# Fitting a nanobody to an acidic face of a DUF2384 protein

This site posed a problem of mixed chemistry. On the DUF2384 domain-containing protein from Microvirga sp. VF16, a strand offered backbone hydrogen bonds, while a helix interleaved greasy side chains with carboxylates that are costly to strip of water. All structures and binding effects here came from prediction, with none measured in the laboratory.

Target sequence: MEAFTEAVAEAIAEHHRAGRSVYGTDADGDLCEFPPEGPLRKLSEVEVEIVLRVVDWAGSLEQAWAWYRRQALPGFGGLTADELVKHGRAEAVRSYLDRVGSGGFA

Starting nanobody: QVQLVESGGGLVQPGGSLRLSCAASRSVAEIGVMGWYRQAPGKERESVASHPALGAPSYADSVKGRFTISRDNAKNTVYLQMNSLKPEDTAVYYCTTRISRSRPPSWGQGTQVTVSS

Computed backbone of the complex, before any changes:
């Protein structure tokens, strides 16, 4: 049985008790989400790209993922970045970030 | 940009031990594969040990049983415990992190380890 190190397992459990997913590479080098319920899910390169673009602005990875999943983007009818990406509109999210990024993420 | 700073290198006699540390400047490093490479004079850089965030560590055959990689995500730090050191372990040791295999790694500046009588 492949097991996490004790330190890694404790860190995962702390996030899961708070209802938060843990994000990180698996043994194959793929970036994954480990949710409080369910199996590891591989992240698409697009969602990783977008989240990493905003992490410094958001202040933490937790806050960047919260923005990605929950923040409606202005001018997109109440859709979040996550929803836009899932509907094949990643370029709309990139263009939005390009427009706001030259003026700052704050 | 993730800045990586290695420490803990030095001169040690054969059979001795050293513990290398690598501190990352940003918490994004803690989600990636963190690892150690080394380069001896006149040789190509080689992987020593790596530790994915959500998986078991792996080691080069030449260091198995002697070296242990560990992570402290609360400090954004990875360690390399090097035991039973041999002269052939002499090299500059580099810390690296990589978010995913489709992305380029970040590298530290390196720390010298010299195993000599």
């Amino acid at each position: 049985m492949e097991a996490f190190t004790e330190a890694v397992a404790e860190a995962i459990a702390e996030h899961h008790r708070a209802g938060r997913s843990v994000y990180g590479t698996d043994a194959d080098g793929d970036l994954c989400e480990f949710p409080p319920e369910g199996p590891l899910r591989k992240l698409s390169e697009v969602e990783v790209e977008i989240v990493l673009r905003v992490v410094d602005w958001a202040g933490s990875l937790e806050q960047a993922w919260a923005w990605y999943r929950r923040q409606a983007l202005p001018g997109f009818g109440g859709l979040t970045a996550d929803e836009l990406v899932k509907h094949g509109r990643a370029e709309a999210v990139r263009s939005y970030l390009d427009r706001v990024g030259s003026g700052g993420f704050a | 940009q993730v800045q990586l700073v290695e420490s803990g290198g030095g001169l040690v006699q054969p059979g001795g031990s050293l513990r290398l540390s690598c501190a990352a400047s940003r918490s994004v490093a803690e989600i990636g594969v963190m690892g150690w490479y080394r380069q001896a004079p006149g040789k190509e850089r080689e992987s020593v040990a790596s530790h994915p965030a959500l998986g078991a560590p792996s080691y080069a055959d030449s260091v198995k049983g002697r070296f242990t990689i560990s992570r402290d995500n609360a400090k954004n730090t990875v360690y390399l415990q090097m035991n039973s050191l041999k002269p052939e372990d002499t090299a500059v040791y580099y810390c690296t992190t990589r978010i995913s295999r489709s992305r380029p790694p970040s590298w530290g500046q390196g720390t010298q380890v010299t195993v000599s009588s």

Numbering runs sequentially along each chain, not by an antibody scheme. At the outset, the binder's CDR1 and CDR2 met the target strand around Thr25, while CDR1 and CDR3 reached the helix bearing Glu45, Leu52 and Asp56. Each design was compared with the reference, the best sequence up to that point, and every swap was in the nanobody.

## 1. Val33→Asn

Val33→Asn in CDR1 gave a predicted gain and became the reference. The backbone hydrogen bond to target Thr25 survived, valine's packing there disappeared, and binder Arg103 settled against target Leu52. A polar side chain may suit the edge of this hydrogen-bonded patch, although it added no bond of its own.

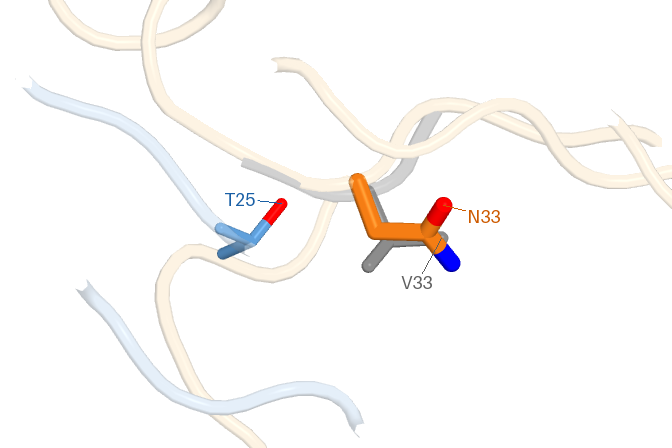
Val33→Asn beside target Thr25, with the old side chain gray, the new one orange and target residues blue. Each close-up shows one of several predicted models, with close polar atoms joined by dashes; the text goes by what most predictions agree on, which may be fewer bonds.

## 2. Gly55→Leu

With Gly55→Leu in CDR2, the predicted loss was large. Glycine had only grazed target Ala3 and Phe4, and with leucine no reliable complex emerged. The loop may need a small or flexible residue here.

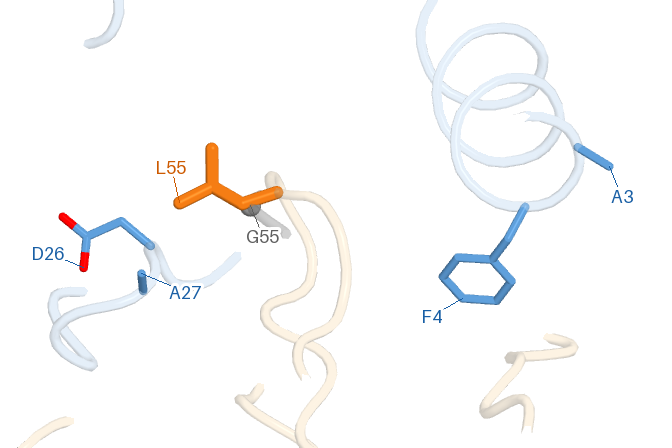
Gly55→Leu near target Ala3, Phe4, Asp26 and Ala27.

## 3. Val28→Tyr

Val28→Tyr in CDR1 ranked about level with the reference and was not kept. Tyrosine lay against target Val55 and Leu61 just as valine had, suggesting a hydrophobic patch that accepted a ring without rewarding it.

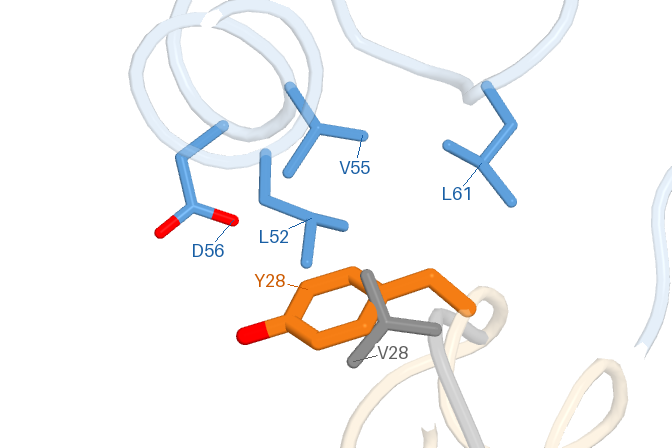
Val28→Tyr with target Leu52, Val55, Asp56 and Leu61.

## 4. Arg26→Gln/Ser102→Ile

Arg26→Gln/Ser102→Ile left predicted binding essentially unchanged and was set aside. In CDR1, the salt bridge to target Asp56 vanished, and Val28 left target Leu61. In CDR3, isoleucine packed against target Glu45 where serine had hydrogen-bonded. Either those polar contacts mattered little or the swaps offset each other.

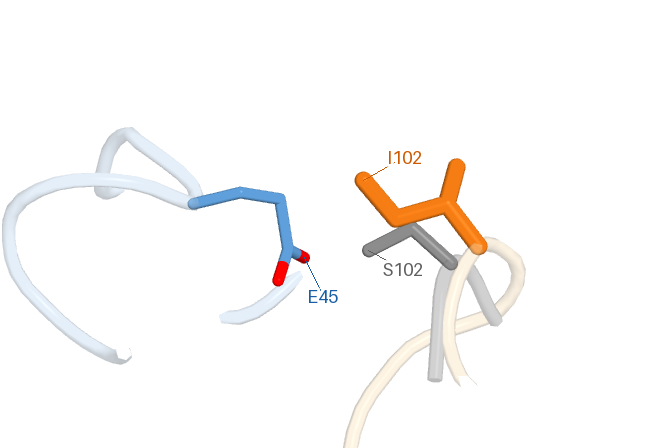
Ser102→Ile beside target Glu45.

## 5. Arg26→Val/Val28→Phe

Arg26→Val/Val28→Phe was a poorer predicted binder. The bridge to target Asp56 went again, phenylalanine reached target Leu61 but not Val55, and binder Arg103 came off target Leu52. Thinner coverage of the helix could explain the loss, though neither swap was tested alone.

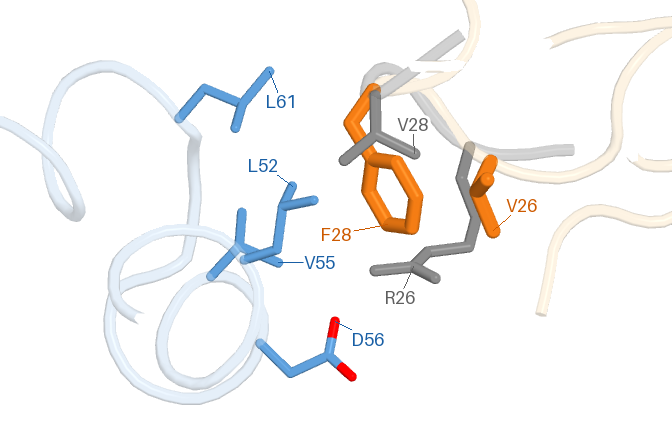
Arg26→Val/Val28→Phe with target Leu52, Val55, Asp56 and Leu61.

## 6. Arg98→Ile/Arg103→Thr

Arg98→Ile/Arg103→Thr in CDR3 was predicted to impair binding severely. Arg103 had paired with target Glu45 and leaned on Leu52, whereas Arg98 merely brushed target Thr25. The model could not place the variant confidently, perhaps because two positive charges had left a loop facing an acidic surface.

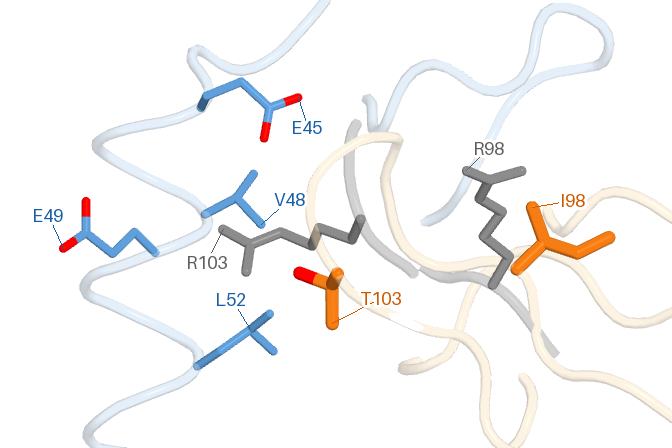
Arg98→Ile/Arg103→Thr laid onto the reference pose, near target Glu45, Val48, Glu49 and Leu52.

## 7. Gly55→Tyr

Gly55→Tyr ranked worse. The ring rested on target Asp26 and Ala27, replacing glycine's faint contact with Ala3 and Phe4. That added surface presumably failed to repay the cost of fitting a large residue into CDR2.

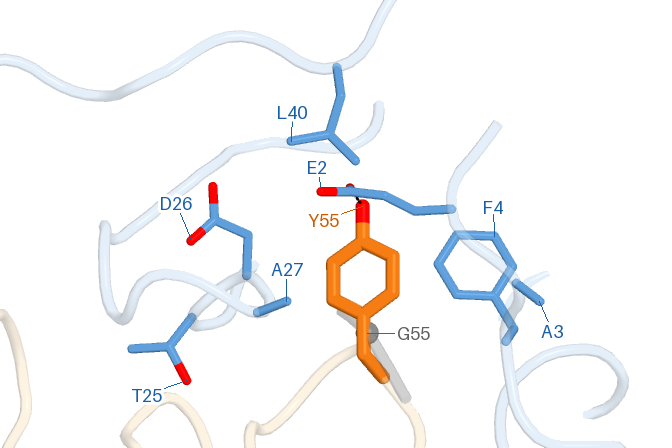
Gly55→Tyr with target Ala3, Phe4, Asp26 and Ala27.

## 8. Asn33→Tyr/Pro52→Ser

Asn33→Tyr/Pro52→Ser brought a large predicted loss, with no dependable binding geometry. Asn33's backbone had bonded to target Thr25, and Pro52 in CDR2 had covered target Asp26 and Ala27. Crowding by tyrosine, loss of proline's rigidity, or both might have disturbed the fit to the strand.

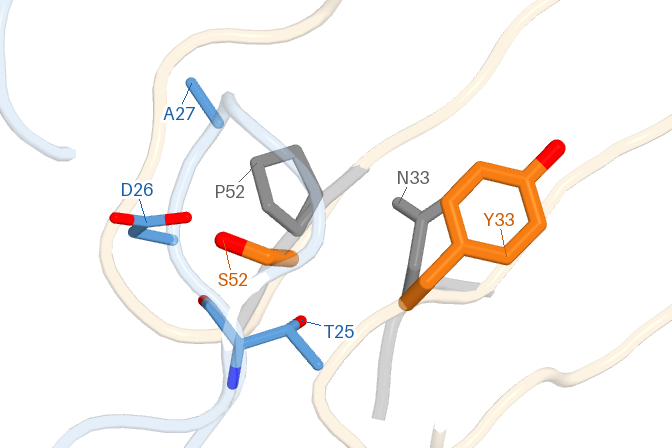
Asn33→Tyr/Pro52→Ser laid onto the reference pose, beside target Thr25, Asp26 and Ala27.

## 9. Ser100→Asp

Ser100→Asp in CDR3 was predicted to bind far more weakly. Serine had sat loosely among target Thr25, Gly29, Leu31 and Glu45. Aspartate yielded no convincing complex, plausibly because it brought a carboxylate close to that glutamate.

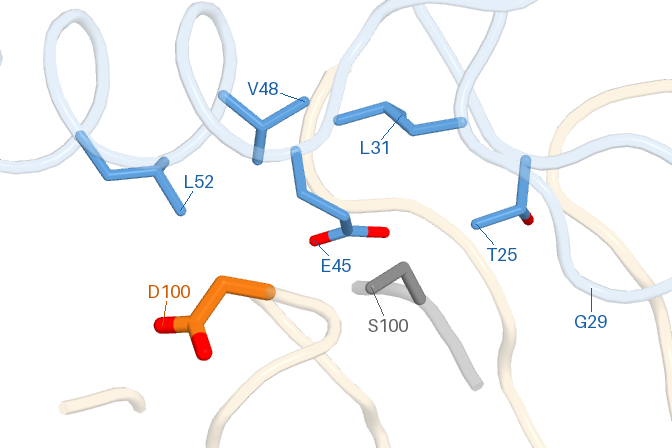
Ser100→Asp laid onto the reference pose, among target Thr25, Gly29, Leu31 and Glu45.

## 10. Gly55→Ser

Gly55→Ser was neutral in the prediction, so glycine stayed. Serine hydrogen-bonded to target Glu2 and touched Asp26 and Ala27, while CDR1 added contacts, including a bond from Gly32's backbone to target Thr25. A small side chain apparently fitted, but the extra contacts brought no advantage.

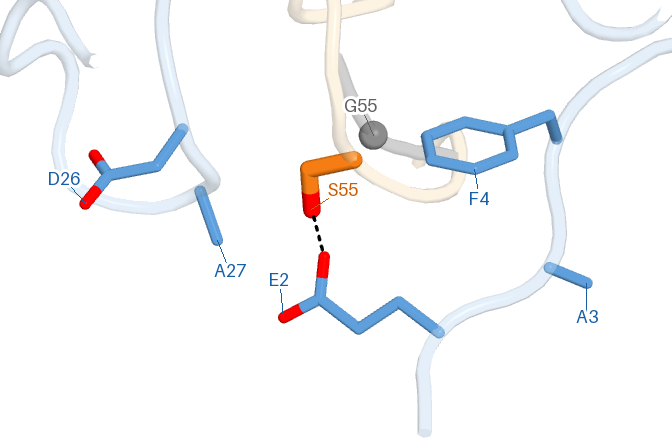
Gly55→Ser with target Glu2, Asp26 and Ala27.

## 11. Pro57→Leu

Pro57→Leu in CDR2 produced a predicted loss. Both residues packed against target Thr5, and binder Asn33, Leu54 and Arg71 even gained contact with target Thr25, Phe34 and Val8, respectively. The contacts did not explain the result; proline may have helped hold the loop's shape.

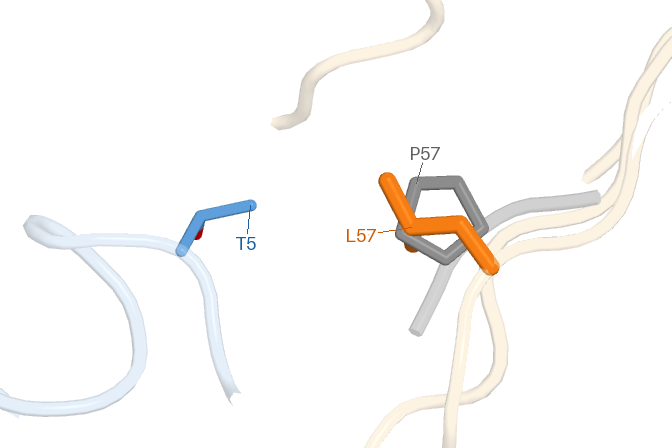
Pro57→Leu beside target Thr5.

## 12. Gly55→Ile

Gly55→Ile ranked far worse. Where glycine had skimmed target Ala3 and Phe4, isoleucine left the docking uncertain. With serine tolerated, tyrosine unfavorable and both branched aliphatics worse still, size and shape each seemed to matter.

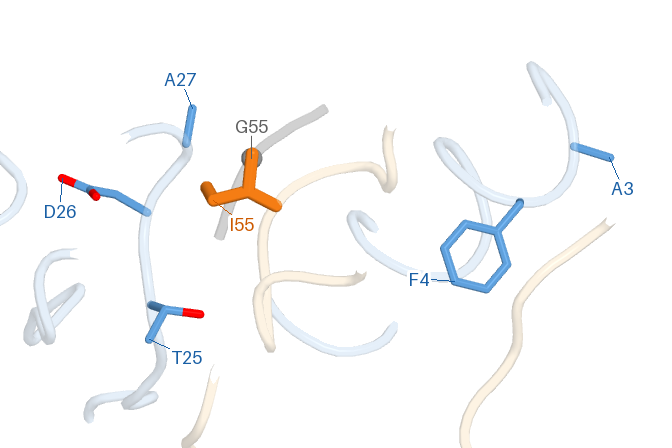
Gly55→Ile near target Ala3, Phe4, Asp26 and Ala27.

## 13. Ser27→Val

Ser27→Val in CDR1 made no appreciable predicted difference and was dropped. Either residue lay at the fringe of target Leu61, probably too distant for hydrophobicity to help. Binder Val28 lost its packing on target Leu61, and binder Arg103 on target Leu52, without evident cost.

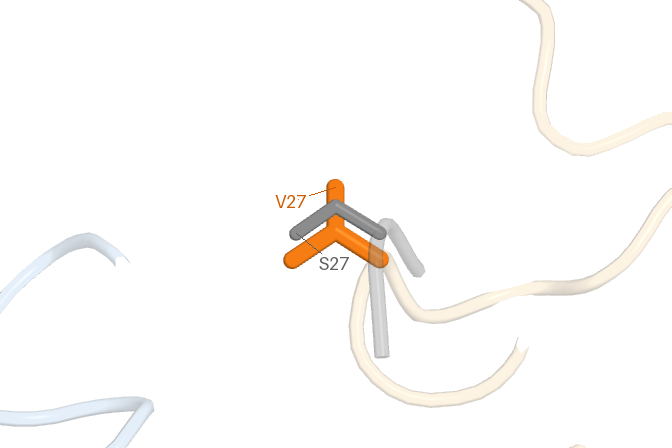
Ser27→Val, with no target residue close enough to be drawn.

## 14. Glu30→Asn/Ser100→Arg

Glu30→Asn/Ser100→Arg was predicted to improve binding and became the reference. Arg100 formed a salt bridge with target Glu45 and lay along Val48, Glu49 and Leu52. Binder Ile99 and Arg103 came off that leucine, and Arg101 lost its backbone bond to target Gly29. In CDR1, Asn30 made no lasting contact where glutamate had grazed target Leu61. Both swaps made the binder less negative, which should suit this target, but their contributions could not be separated.

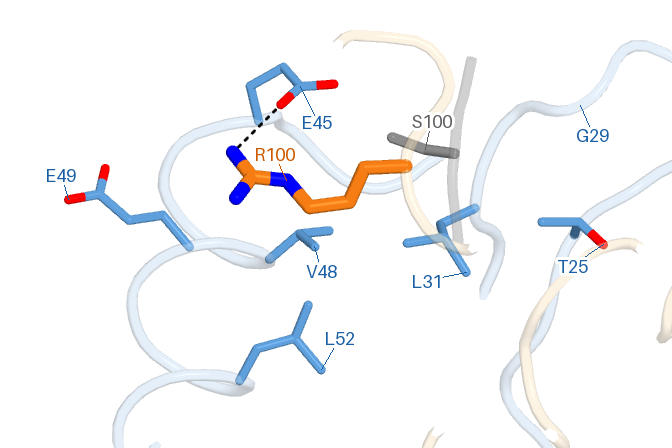
Ser100→Arg with target Glu45, Val48, Glu49 and Leu52.

## 15. His51→Trp/Leu54→Met

For His51→Trp/Leu54→Met in CDR2, the predicted loss was severe, and no trustworthy pose remained. His51 had been marginally in touch with target Thr5 and Val8; Leu54 had packed against target Ile12 and Gly24 and paired backbones with Thr25. Tryptophan's bulk or methionine's different shape could have upset that arrangement.

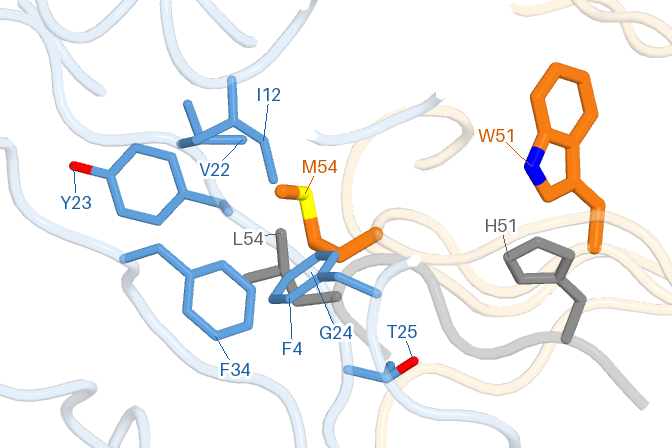
His51→Trp/Leu54→Met with target Ile12, Gly24, Thr25 and Phe34.

## 16. Ala53→Glu

Ala53→Glu in CDR2 was predicted to bind more weakly. Glutamate kept the packing on target Gly24 and backbone pairing with Thr25, and added side-chain bonds to that threonine. Binder Ile99 gained contacts too, but Val28 lost target Val55 and Leu61, and Ile31 lost target Tyr23. Accommodating the long, charged side chain seemingly cost CDR1 its hydrophobic seat.

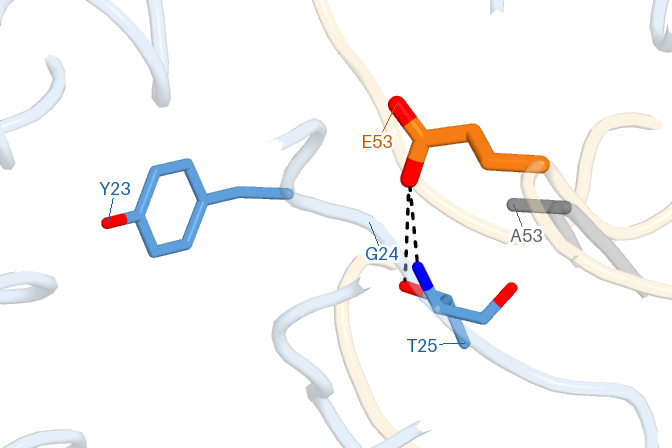
Ala53→Glu against target Tyr23, Gly24 and Thr25.

## 17. Arg100→Gly

Arg100→Gly ranked about the same, and arginine was retained. Glycine gave up the salt bridge and helix packing, only approaching target Gly29 and Leu31, while binder Ser102 picked up packing on target Glu45. Arginine's contacts thus appeared to be worth little on balance.

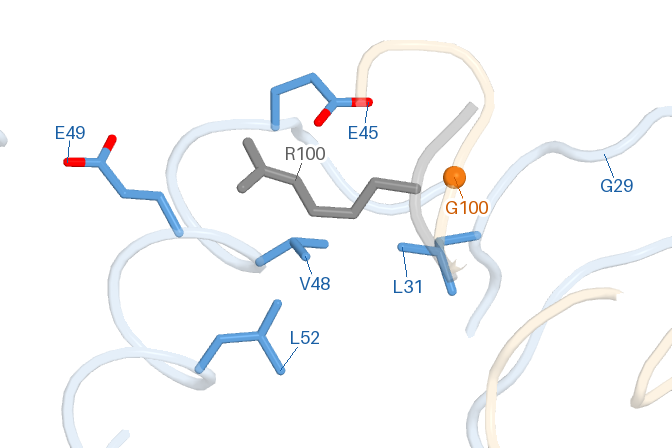
Arg100→Gly with target Gly29, Leu31, Glu45 and Leu52.

## 18. Gly32→Asp

Gly32→Asp in CDR1 was a much poorer predicted binder. Glycine had lain just within reach of target Thr25, between two binder residues bonded to it. Aspartate gave no credible complex, possibly because the spot could not accommodate its bulk or charge.

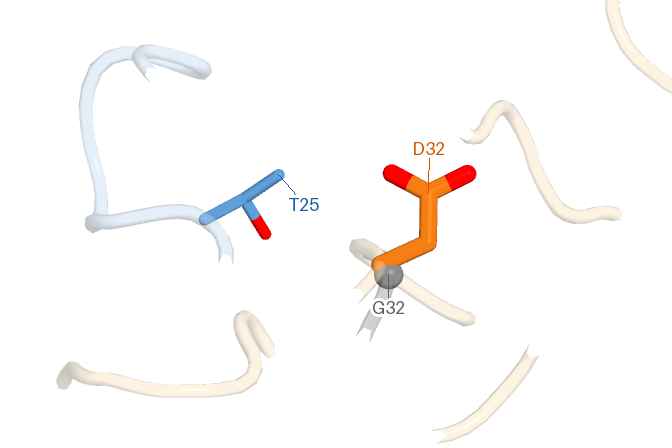
Gly32→Asp beside target Thr25.

## 19. Arg100→Leu

Arg100→Leu delivered a large predicted gain and was kept. Leucine packed against target Glu45, Val48 and Glu49 without a salt bridge. Binder Val28 and Ile99 closed onto target Leu52, and Arg101's backbone bonded to target Glu45, although CDR1 lost contact with target Leu31 and Leu61. A compact hydrophobe probably covered the valine and the glutamates' methylenes at less cost in desolvation and flexibility than arginine.

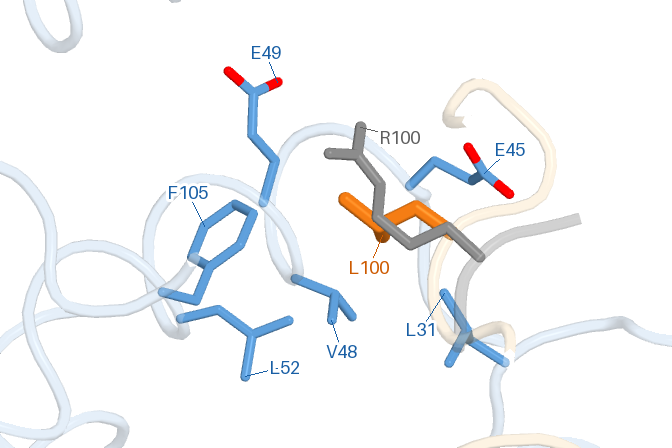
Arg100→Leu with target Glu45, Val48, Glu49 and Leu52.

## What this target wants

Design 19 was the best overall, carrying Glu30→Asn/Val33→Asn/Ser100→Leu. It ranked far better than the start, with a confidently modelled interface.

Final nanobody: QVQLVESGGGLVQPGGSLRLSCAASRSVANIGNMGWYRQAPGKERESVASHPALGAPSYADSVKGRFTISRDNAKNTVYLQMNSLKPEDTAVYYCTTRILRSRPPSWGQGTQVTVSS

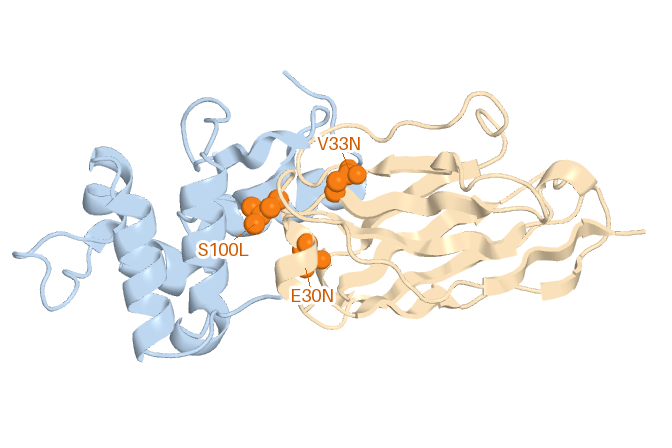
The final complex, with the target pale blue, the binder pale orange and side chains that differ from the start as orange spheres.

The predictions favored backbone recognition of target Thr25 by binder Ile31, Asn33, Ala53 and Leu54, with Pro52 covering target Asp26 and Ala27 and Pro57 on target Thr5. Around this core, they preferred glycine at binder position 32, asparagine at 33, alanine at 53, and glycine or serine at 55.

On the helix, they favored hydrophobic packing: binder Leu100 against target Val48 and its neighboring glutamates, Ile99 on target Leu52, and Val28 on target Leu52 and Val55. Polar groups completed the interface, with binder Arg26, Arg101 and Arg103 pairing with target Asp56, Asp30 and Glu49, respectively, and binder Ser102 bonding to target Glu45. None of those salt bridges was tested alone.

The models argued against acidic residues at binder positions 32, 53 and 100, bulky ones at 55, leucine at 57, and removing Arg98 and Arg103 together. Extra contacts alone did not reliably improve predicted binding.